Refining a minibinder against a WYL domain protein

A surface that mixes aromatic rings with polar and charged groups poses a double problem: a binder must cover the rings while giving every polar group it buries a partner to replace water. The site on this target, a WYL domain containing protein from Pseudobacteroides, was such a surface, with tyrosines and a tryptophan among amide, acidic and basic side chains.

Target sequence: MYNEDIKETLIKAISQRKPIKFRYNSPDDDVTGERIGYSHAMYINYYTGNILVDIYQTAGDSNEKKVIPEWRQFKLSCIDNIEILADKQFEVQKDYKPNSPKYKNCIAKI

Starting minibinder, 91 residues: MKVLGIYEDEANVIAVIEKDGKESVLIAEKDSDSKKLKKDLPKELKKKLGSPKESKKKMIEIQKDLKSGKLNVYKIFDNVDDFISYLKKNA

Structure prediction before any mutation:
Amino acid sequence: MYNEDIKETLIKAISQRKPIKFRYNSPDDDVTGERIGYSHAMYINYYTGNILVDIYQTAGDSNEKKVIPEWRQFKLSCIDNIEILADKQFEVQKDYKPNSPKYKNCIAKI
Amino acid sequence: MKVLGIYEDEANVIAVIEKDGKESVLIAEKDSDSKKLKKDLPKELKKKLGSPKESKKKMIEIQKDLKSGKLNVYKIFDNVDDFISYLKKNA
């Protein structure tokens, strides 16, 4: 019951290749500002059972001193305040690997 | 406990451990990238980090052994920080 609206929004954003704006609240990530990213895959982590989303983050805060844009995997249960940027479109990232074994049990992917 | 090796893929870090003569695994889900392993692991445990090639091979073997019941999960962590803290305390 938790995050069904967020889950459905992410599935839509992946299918339509539209950017999202979102917040992320995780114990290991104390950066709570808004982020923008290109969602490519939603899948179940075989080992933990958590639903993860591989997002190419293009803007916003990061708890790592990494150069944005960068690939991140986000836990669905920690995603908040999601919005599709309906007036925008993204192209699939060149380094996206849709046949990765981690996506074998995917919920949605490009 | 004795850490035999530490391996990773894009989503997880796995330590193969031996305790009381039995091999098991500790599993941590990555909330951040693997830089925390190189930064925060004690020196003795850093020696147990597998190379990228070794990790790729070992992670496949571990998954097969978990599926067949040859290996068991000892503990799962939702983040790498808790995983590292546990190793510092118990290994």
């Amino acid at each position: 019951m938790y995050n069904e609206d967020i889950k459905e929004t992410l599935i839509k954003a992946i299918s339509q290749r539209k950017p999202i704006k979102f917040r992320y609240n995780s114990p290991d990530d104390d950066v709570t500002g808004e982020r923008i990213g290109y969602s490519h895959a939603m899948y179940i982590n075989y080992y933990t059972g958590n639903i993860l989303v591989d997002i190419y983050q293009t803007a916003g805060d990061s708890n790592e001193k990494k150069v944005i844009p960068e690939w991140r995997q986000f836990k669905l249960s920690c995603i908040d305040n999601i919005e599709i940027l309906a007036d925008k479109q993204f192209e699939v990232q060149k380094d996206y690997k849709p046949n990765s074994p981690k996506y074998k049990n995917c919920i949605a992917k490009i | 406990m004795k850490v035999l090796g530490i391996y990773e893929d894009e989503a997880n870090v796995i330590a193969v451990i031996e305790k009381d003569g039995k091999e098991s695994v500790l599993i941590a889900e990555k909330d951040s990238d693997s830089k925390k392993l190189k930064k925060d692991l004690p020196k003795e445990l850093k020696k147990k980090l597998g190379s990228p090639k070794e990790s790729k091979k070992k992670m496949i073997e571990i998954q097969k052994d978990l599926k067949s019941g040859k290996l068991n999960v000892y503990k799962i962590f939702d983040n790498v920080d808790d995983f590292i803290s546990y190793l510092k305390k118990n290994a």

At the start, binder strand residues N12, I14 and I27 lay against Y47 in a target loop. Binder E29 hydrogen-bonded to target N45, T48 and N50, touched L52 and formed a salt bridge with K75.

Each mutant was made from the running best, initially the starting design, and every edited residue belonged to the binder. All structures and effects on binding came from computation rather than experiment.

1. The first mutant combined E10->D, I14->R and I27->F. Loop residue E10 had formed a salt bridge with target K102, and both isoleucines had rested on target Y47. Predicted affinity was far lower, and no reliable binding position emerged. A charge and a bulky ring may have disturbed the nonpolar seat for Y47, though the shorter acid could also have contributed.

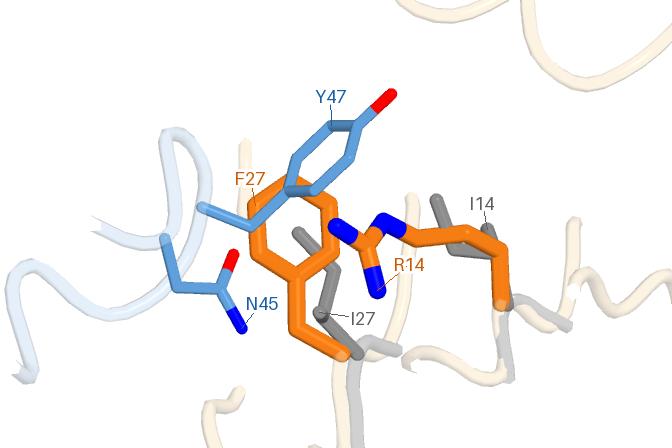
I27->F and I14->R are overlaid on the earlier pose near target N45 and Y47, with old side chains gray, new ones orange and target residues blue. Only one of the repeated predictions is pictured each time, with dashes for its possible hydrogen bonds; the text follows the consensus of the predictions, so the two can differ.

2. Next came N12->I, E29->Y and Q63->S. N12 and E29 had both hydrogen-bonded to target N45, while Q63 in helix 3 had touched target Y46. The modelled interaction got much weaker, leaving the binder's placement uncertain. Losing the amide and carboxylate that partnered N45 was a plausible cause.

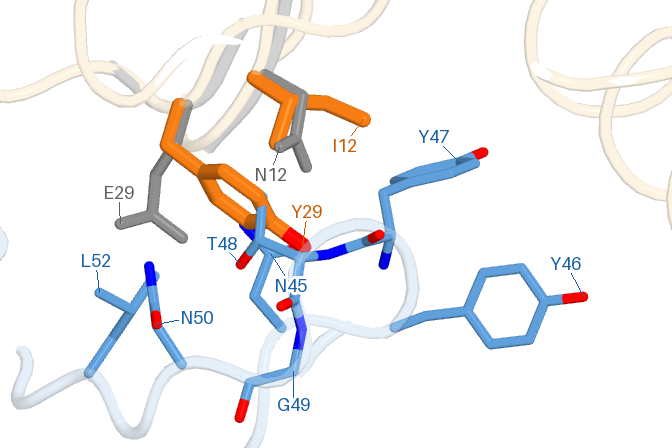
E29->Y and N12->I are overlaid on the earlier pose near target N45, Y47 and N50.

3. N12->Q and E29->H altered the same strand partners of target N45, and D78->N changed a loop residue that grazed target N50 and K75. These edits were expected to reduce affinity sharply, and the complex could not be modelled dependably. All the replacements were polar, suggesting that side-chain geometry or negative charge mattered beyond polarity alone.

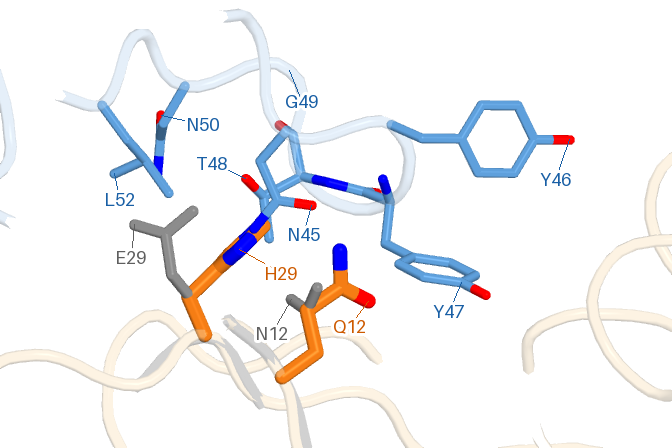
E29->H and N12->Q are placed on the earlier pose beside target N45, Y47 and N50.

4. This mutant carried E29->D, S32->D and N79->D. E29 had reached target N45, T48 and N50; in the binder's loops, S32 had lacked a steady partner and N79 had touched target D28. Predicted affinity fell steeply, with no trustworthy arrangement to inspect. Aspartate may have been too short at position 29, or repelled by target D28 at position 79.

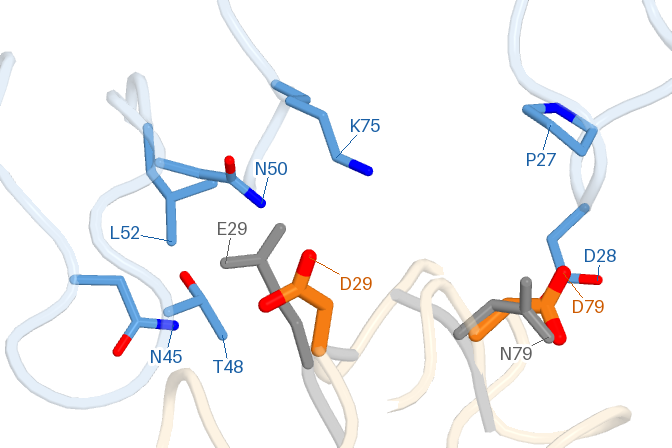
E29->D and N79->D are overlaid on the earlier pose near target D28, N45, N50 and K75.

5. D78->Y alone replaced the loop aspartate that brushed target N50 and K75. The edit was expected to hurt, and the binding position was unresolved. A small acid perhaps suited the neighborhood of that lysine better than a large neutral ring.

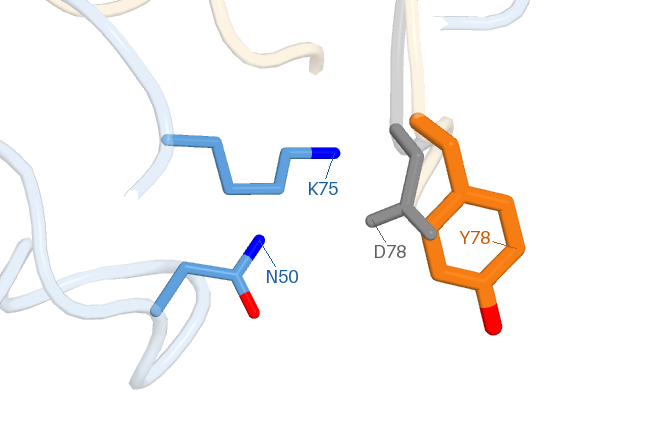
D78->Y is placed on the earlier pose beside target N50 and K75.

6. S32->F put an aromatic ring on a loop where serine had made no steady target contact. Predicted affinity was far higher, and this mutant became the running best. F32 nestled against target D54, W71, R72 and Q73, probably burying surface that serine could not cover. Elsewhere, binder E10 traded its salt bridge with target K102 for a hydrogen bond to S100, while binder D78 and the A11 backbone gained hydrogen bonds to target N50 and N45, respectively.

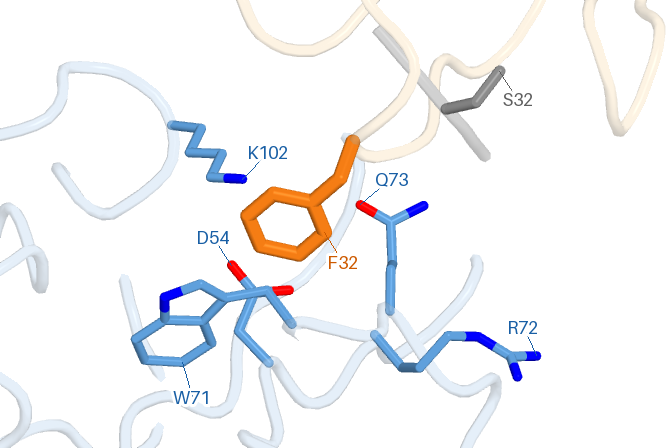
S32->F is shown with target D54, W71, R72 and Q73, the old binder overlaid on the new pose.

7. With F32 carried forward, the next edits were E29->F, D78->N and N79->P. E29 had kept its polar network, D78 had bonded to target N50, and N79 to target D28. The modelled interaction got far weaker. The binder shifted: F29 touched the glutamate's former partners without hydrogen-bonding, N78 met target D28, and P79 had no steady partner. Covering polar groups without satisfying them was a likely cost.

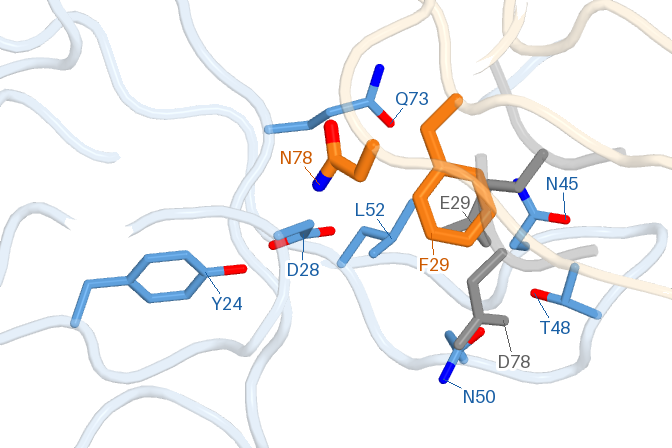
E29->F and D78->N appear with target D28, N45, T48 and N50.

8. I27->L, E29->K and F32->G changed the binder's contacts with target Y47, the N45 region and the W71 patch, respectively. Together they were expected to reduce affinity greatly, and no credible docking remained. Charge reversal and loss of the ring were both plausible causes, but their effects could not be separated.

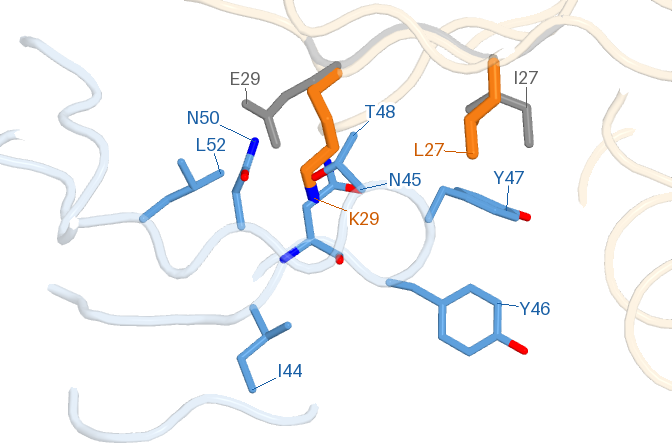
E29->K and I27->L are overlaid on the earlier pose near target N45, Y47 and N50.

9. F32->S came with E44->S in helix 2 and K70->N in a loop. Only F32, on the target's W71 patch, had made steady contact. Predicted affinity was much lower. In a shifted complex, S32 touched target F74 and bonded backbone to backbone with Q73, while the other edited residues stayed out of contact. The result fitted the earlier evidence for a ring at position 32.

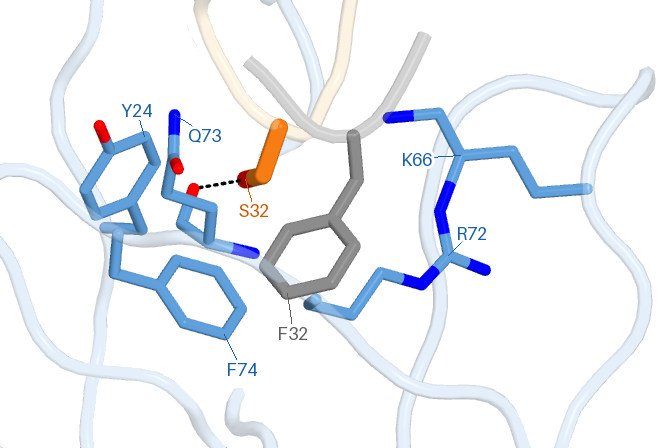
F32->S is shown near target R72, Q73 and F74, the old binder overlaid on the new pose.

10. This mutant joined E29->V, K30->Y and K67->M. Next to E29 and its polar network, the K30 backbone had bonded to target Q73; K67 in helix 3 had skimmed target Y46. The combination was expected to hurt badly. The binder moved, Y30 kept the backbone bond, and M67 had no steady contact. V29 touched target L52 and Q73 but could not replace the glutamate's hydrogen bonds, which probably contributed.

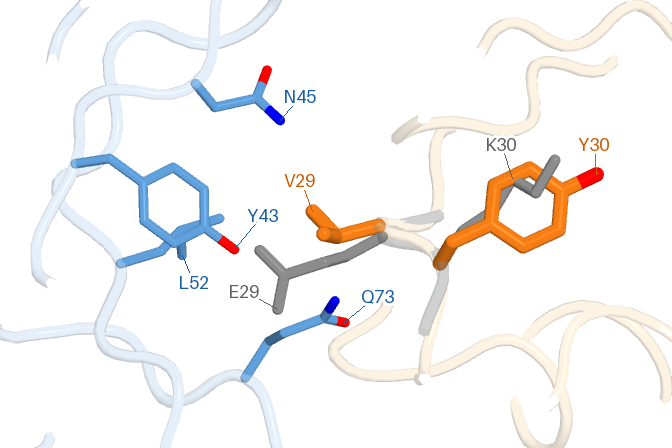
E29->V and K30->Y appear near target N45, L52 and Q73, the old binder overlaid on the new pose.

11. E29->G, D31->S and F32->M altered strand 3 and the following loop. E29 had held the target's N45 region, D31 had formed a salt bridge with target K66, and F32 had covered the target's W71 patch. The modelled interaction weakened greatly. In the repositioned binder, M32 reached target D54, W71 and Y96, but G29 and S31 made only glancing contact. Methionine's packing apparently could not offset the lost polar interactions.

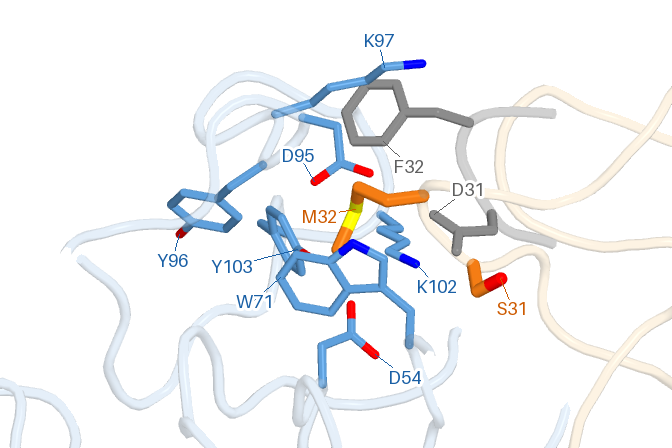
F32->M and D31->S appear near target D54, W71, Y96 and K102, the old binder overlaid on the new pose.

12. L45->F enlarged a helix 2 residue that had no steady target contact. Predicted affinity was lower. F45 also stayed off the target, although binder A11 lost its backbone bond to target N45 and binder E29 its packing there. Direct contacts at position 45 did not explain the result.

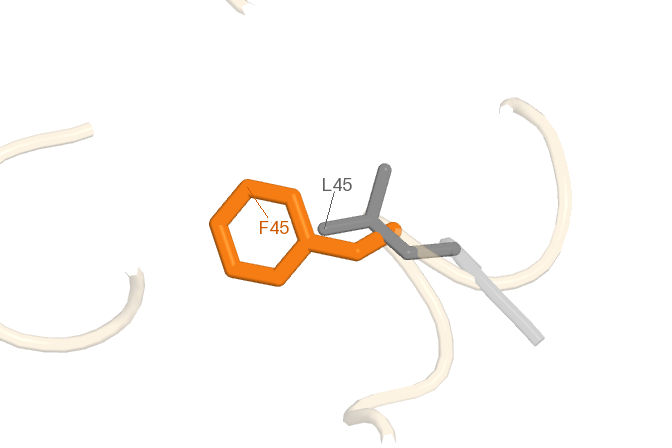
L45->F is shown with no target residue close enough to draw.

13. A11->D, F32->D and E44->P were tried together. The A11 backbone had bonded to target N45, F32 had lain against target W71, and E44 had lacked a steady partner. The edits were expected to reduce affinity substantially. The binder shifted, with D11 forming a salt bridge to target K102 but approaching acidic D54, and D32 pairing with target R35 and R72. The new ion pairs seemingly could not repay some mixture of lost ring packing, repulsion and a proline in helix 2.

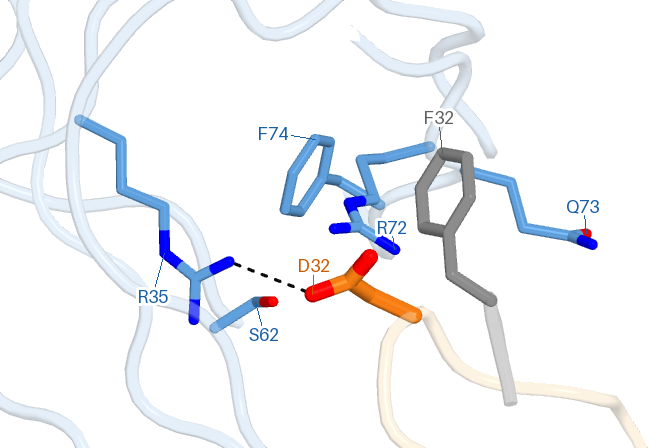
F32->D is shown near target R35, R72 and Q73, the old binder overlaid on the new pose.

14. I60->K and Q63->L in helix 3 accompanied D82->S in helix 4. Of the old residues, only Q63 had steadily touched the target, at Y46. This set was expected to enhance affinity, and all three edits joined F32 in the running best. L63 lay against both target Y46 and Y47, K60 grazed Y47, and S82 made no steady contact. Leucine's nonpolar fit against the rings was the likeliest reason, although no mutant isolated it.

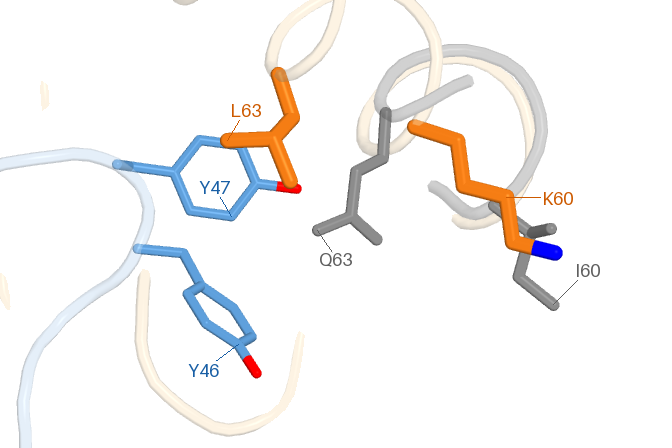
Q63->L and I60->K appear beside target Y46 and Y47.

15. K60->M, I62->R and L63->R all fell in helix 3. K60 had brushed target Y47, I62 had leaned on it, and L63 had spanned Y46 and Y47. Predicted affinity dropped far below that of the running best. R63 still touched both tyrosines and added a backbone hydrogen bond to Y47, but R62 scarcely reached it and M60 lost contact. Charged side chains were probably poorer cover for these rings than compact nonpolar ones.

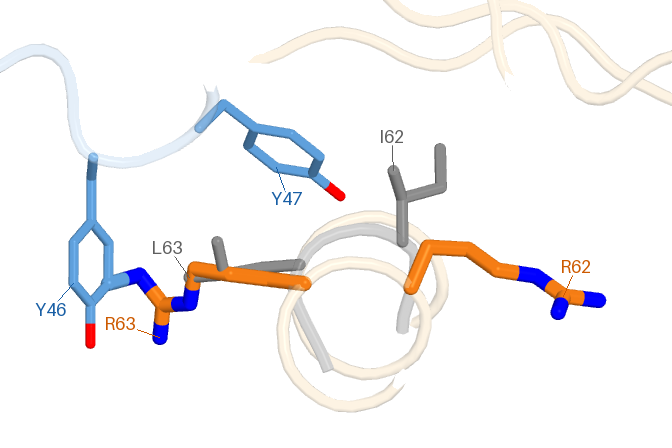
L63->R and I62->R appear beside target Y46 and Y47.

16. D9->P changed a strand 1 residue that had lightly touched target Y47. The modelled interaction got much weaker. P9 rested on Y47, but binder M59 lost its backbone bond to that tyrosine, and binder D31 lost its packing on target R72 and its bond to the Q73 backbone. Proline, rigid and lacking an amide hydrogen, may have distorted the strand and the wider fit.

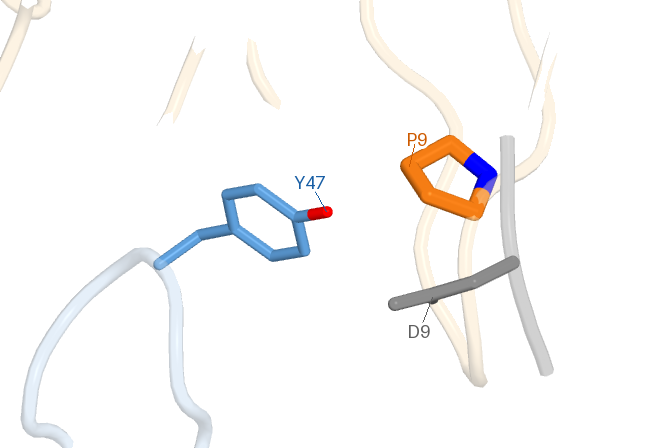
D9->P is shown next to target Y47.

17. K70->N was now tested alone, at a loop position without a steady target partner. It was expected to reduce affinity. N70 made no steady contact either, while packing was lost between binder A11 and target K102 and between binder D31 and target R72. How the edit would cause these changes was unclear.

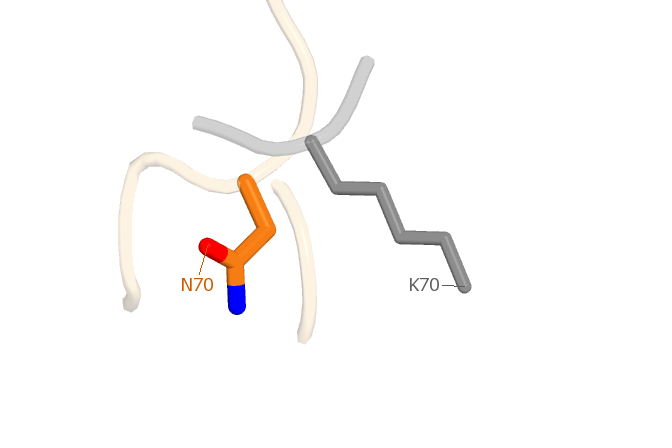
K70->N is shown with no target residue near enough to draw.

18. E29->L, K36->Q and L63->F were combined. E29 had hydrogen-bonded to target N45, T48 and N50, L63 had covered target Y46 and Y47, and K36 in helix 1 had made no steady contact. Predicted affinity was far lower, and the binder could not be placed with certainty. Leucine could not supply the glutamate's hydrogen bonds, a likely cost, though the larger ring at position 63 may also have interfered.

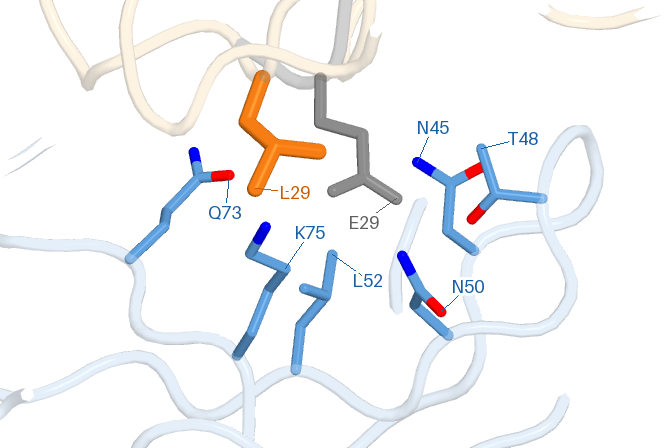
E29->L appears with target N45, T48, N50 and L52.

The best design overall was mutant 14, carrying S32->F, I60->K, Q63->L and D82->S. Its predicted affinity was far higher than that of the start, and its interface was modelled with confidence.

Final sequence: MKVLGIYEDEANVIAVIEKDGKESVLIAEKDFDSKKLKKDLPKELKKKLGSPKESKKKMKEILKDLKSGKLNVYKIFDNVDSFISYLKKNA

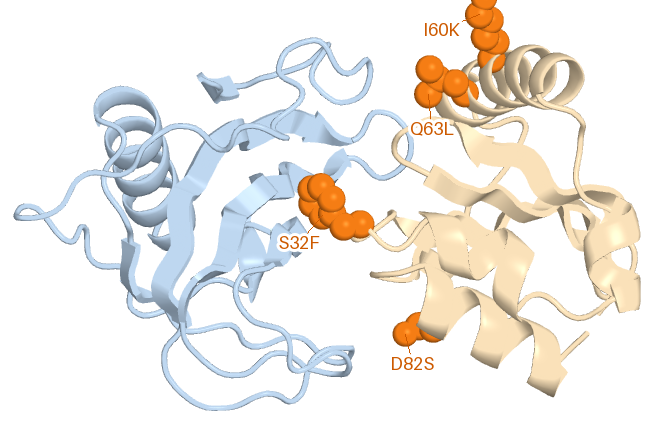
The whole final complex is shown with the target pale blue, the binder pale orange and the side chains that differ from the start as orange spheres.

The predictions favored a binder that matched each part of the site with its own chemistry. The clearest preference was for phenylalanine at binder position 32, against target D54, W71, R72 and Q73, supported by a single edit. Around target Y46 and Y47, they favored aliphatic side chains: binder I14 and I27 from the strands, with I62 and L63 from helix 3. For target N45, T48 and N50, they favored glutamate at binder position 29, assisted by N12. Every mutant that replaced E29 had much lower predicted affinity, although each also carried other edits. At binder position 78, near target K75, aspartate was preferred to tyrosine.

The predictions argued against proline at binder position 9 and, less directly, against arginines facing the target's tyrosines or trading the F32 ring for salt bridges. They also favored keeping binder L45 and K70, where edits weakened the modelled interaction even without steady contact with the target.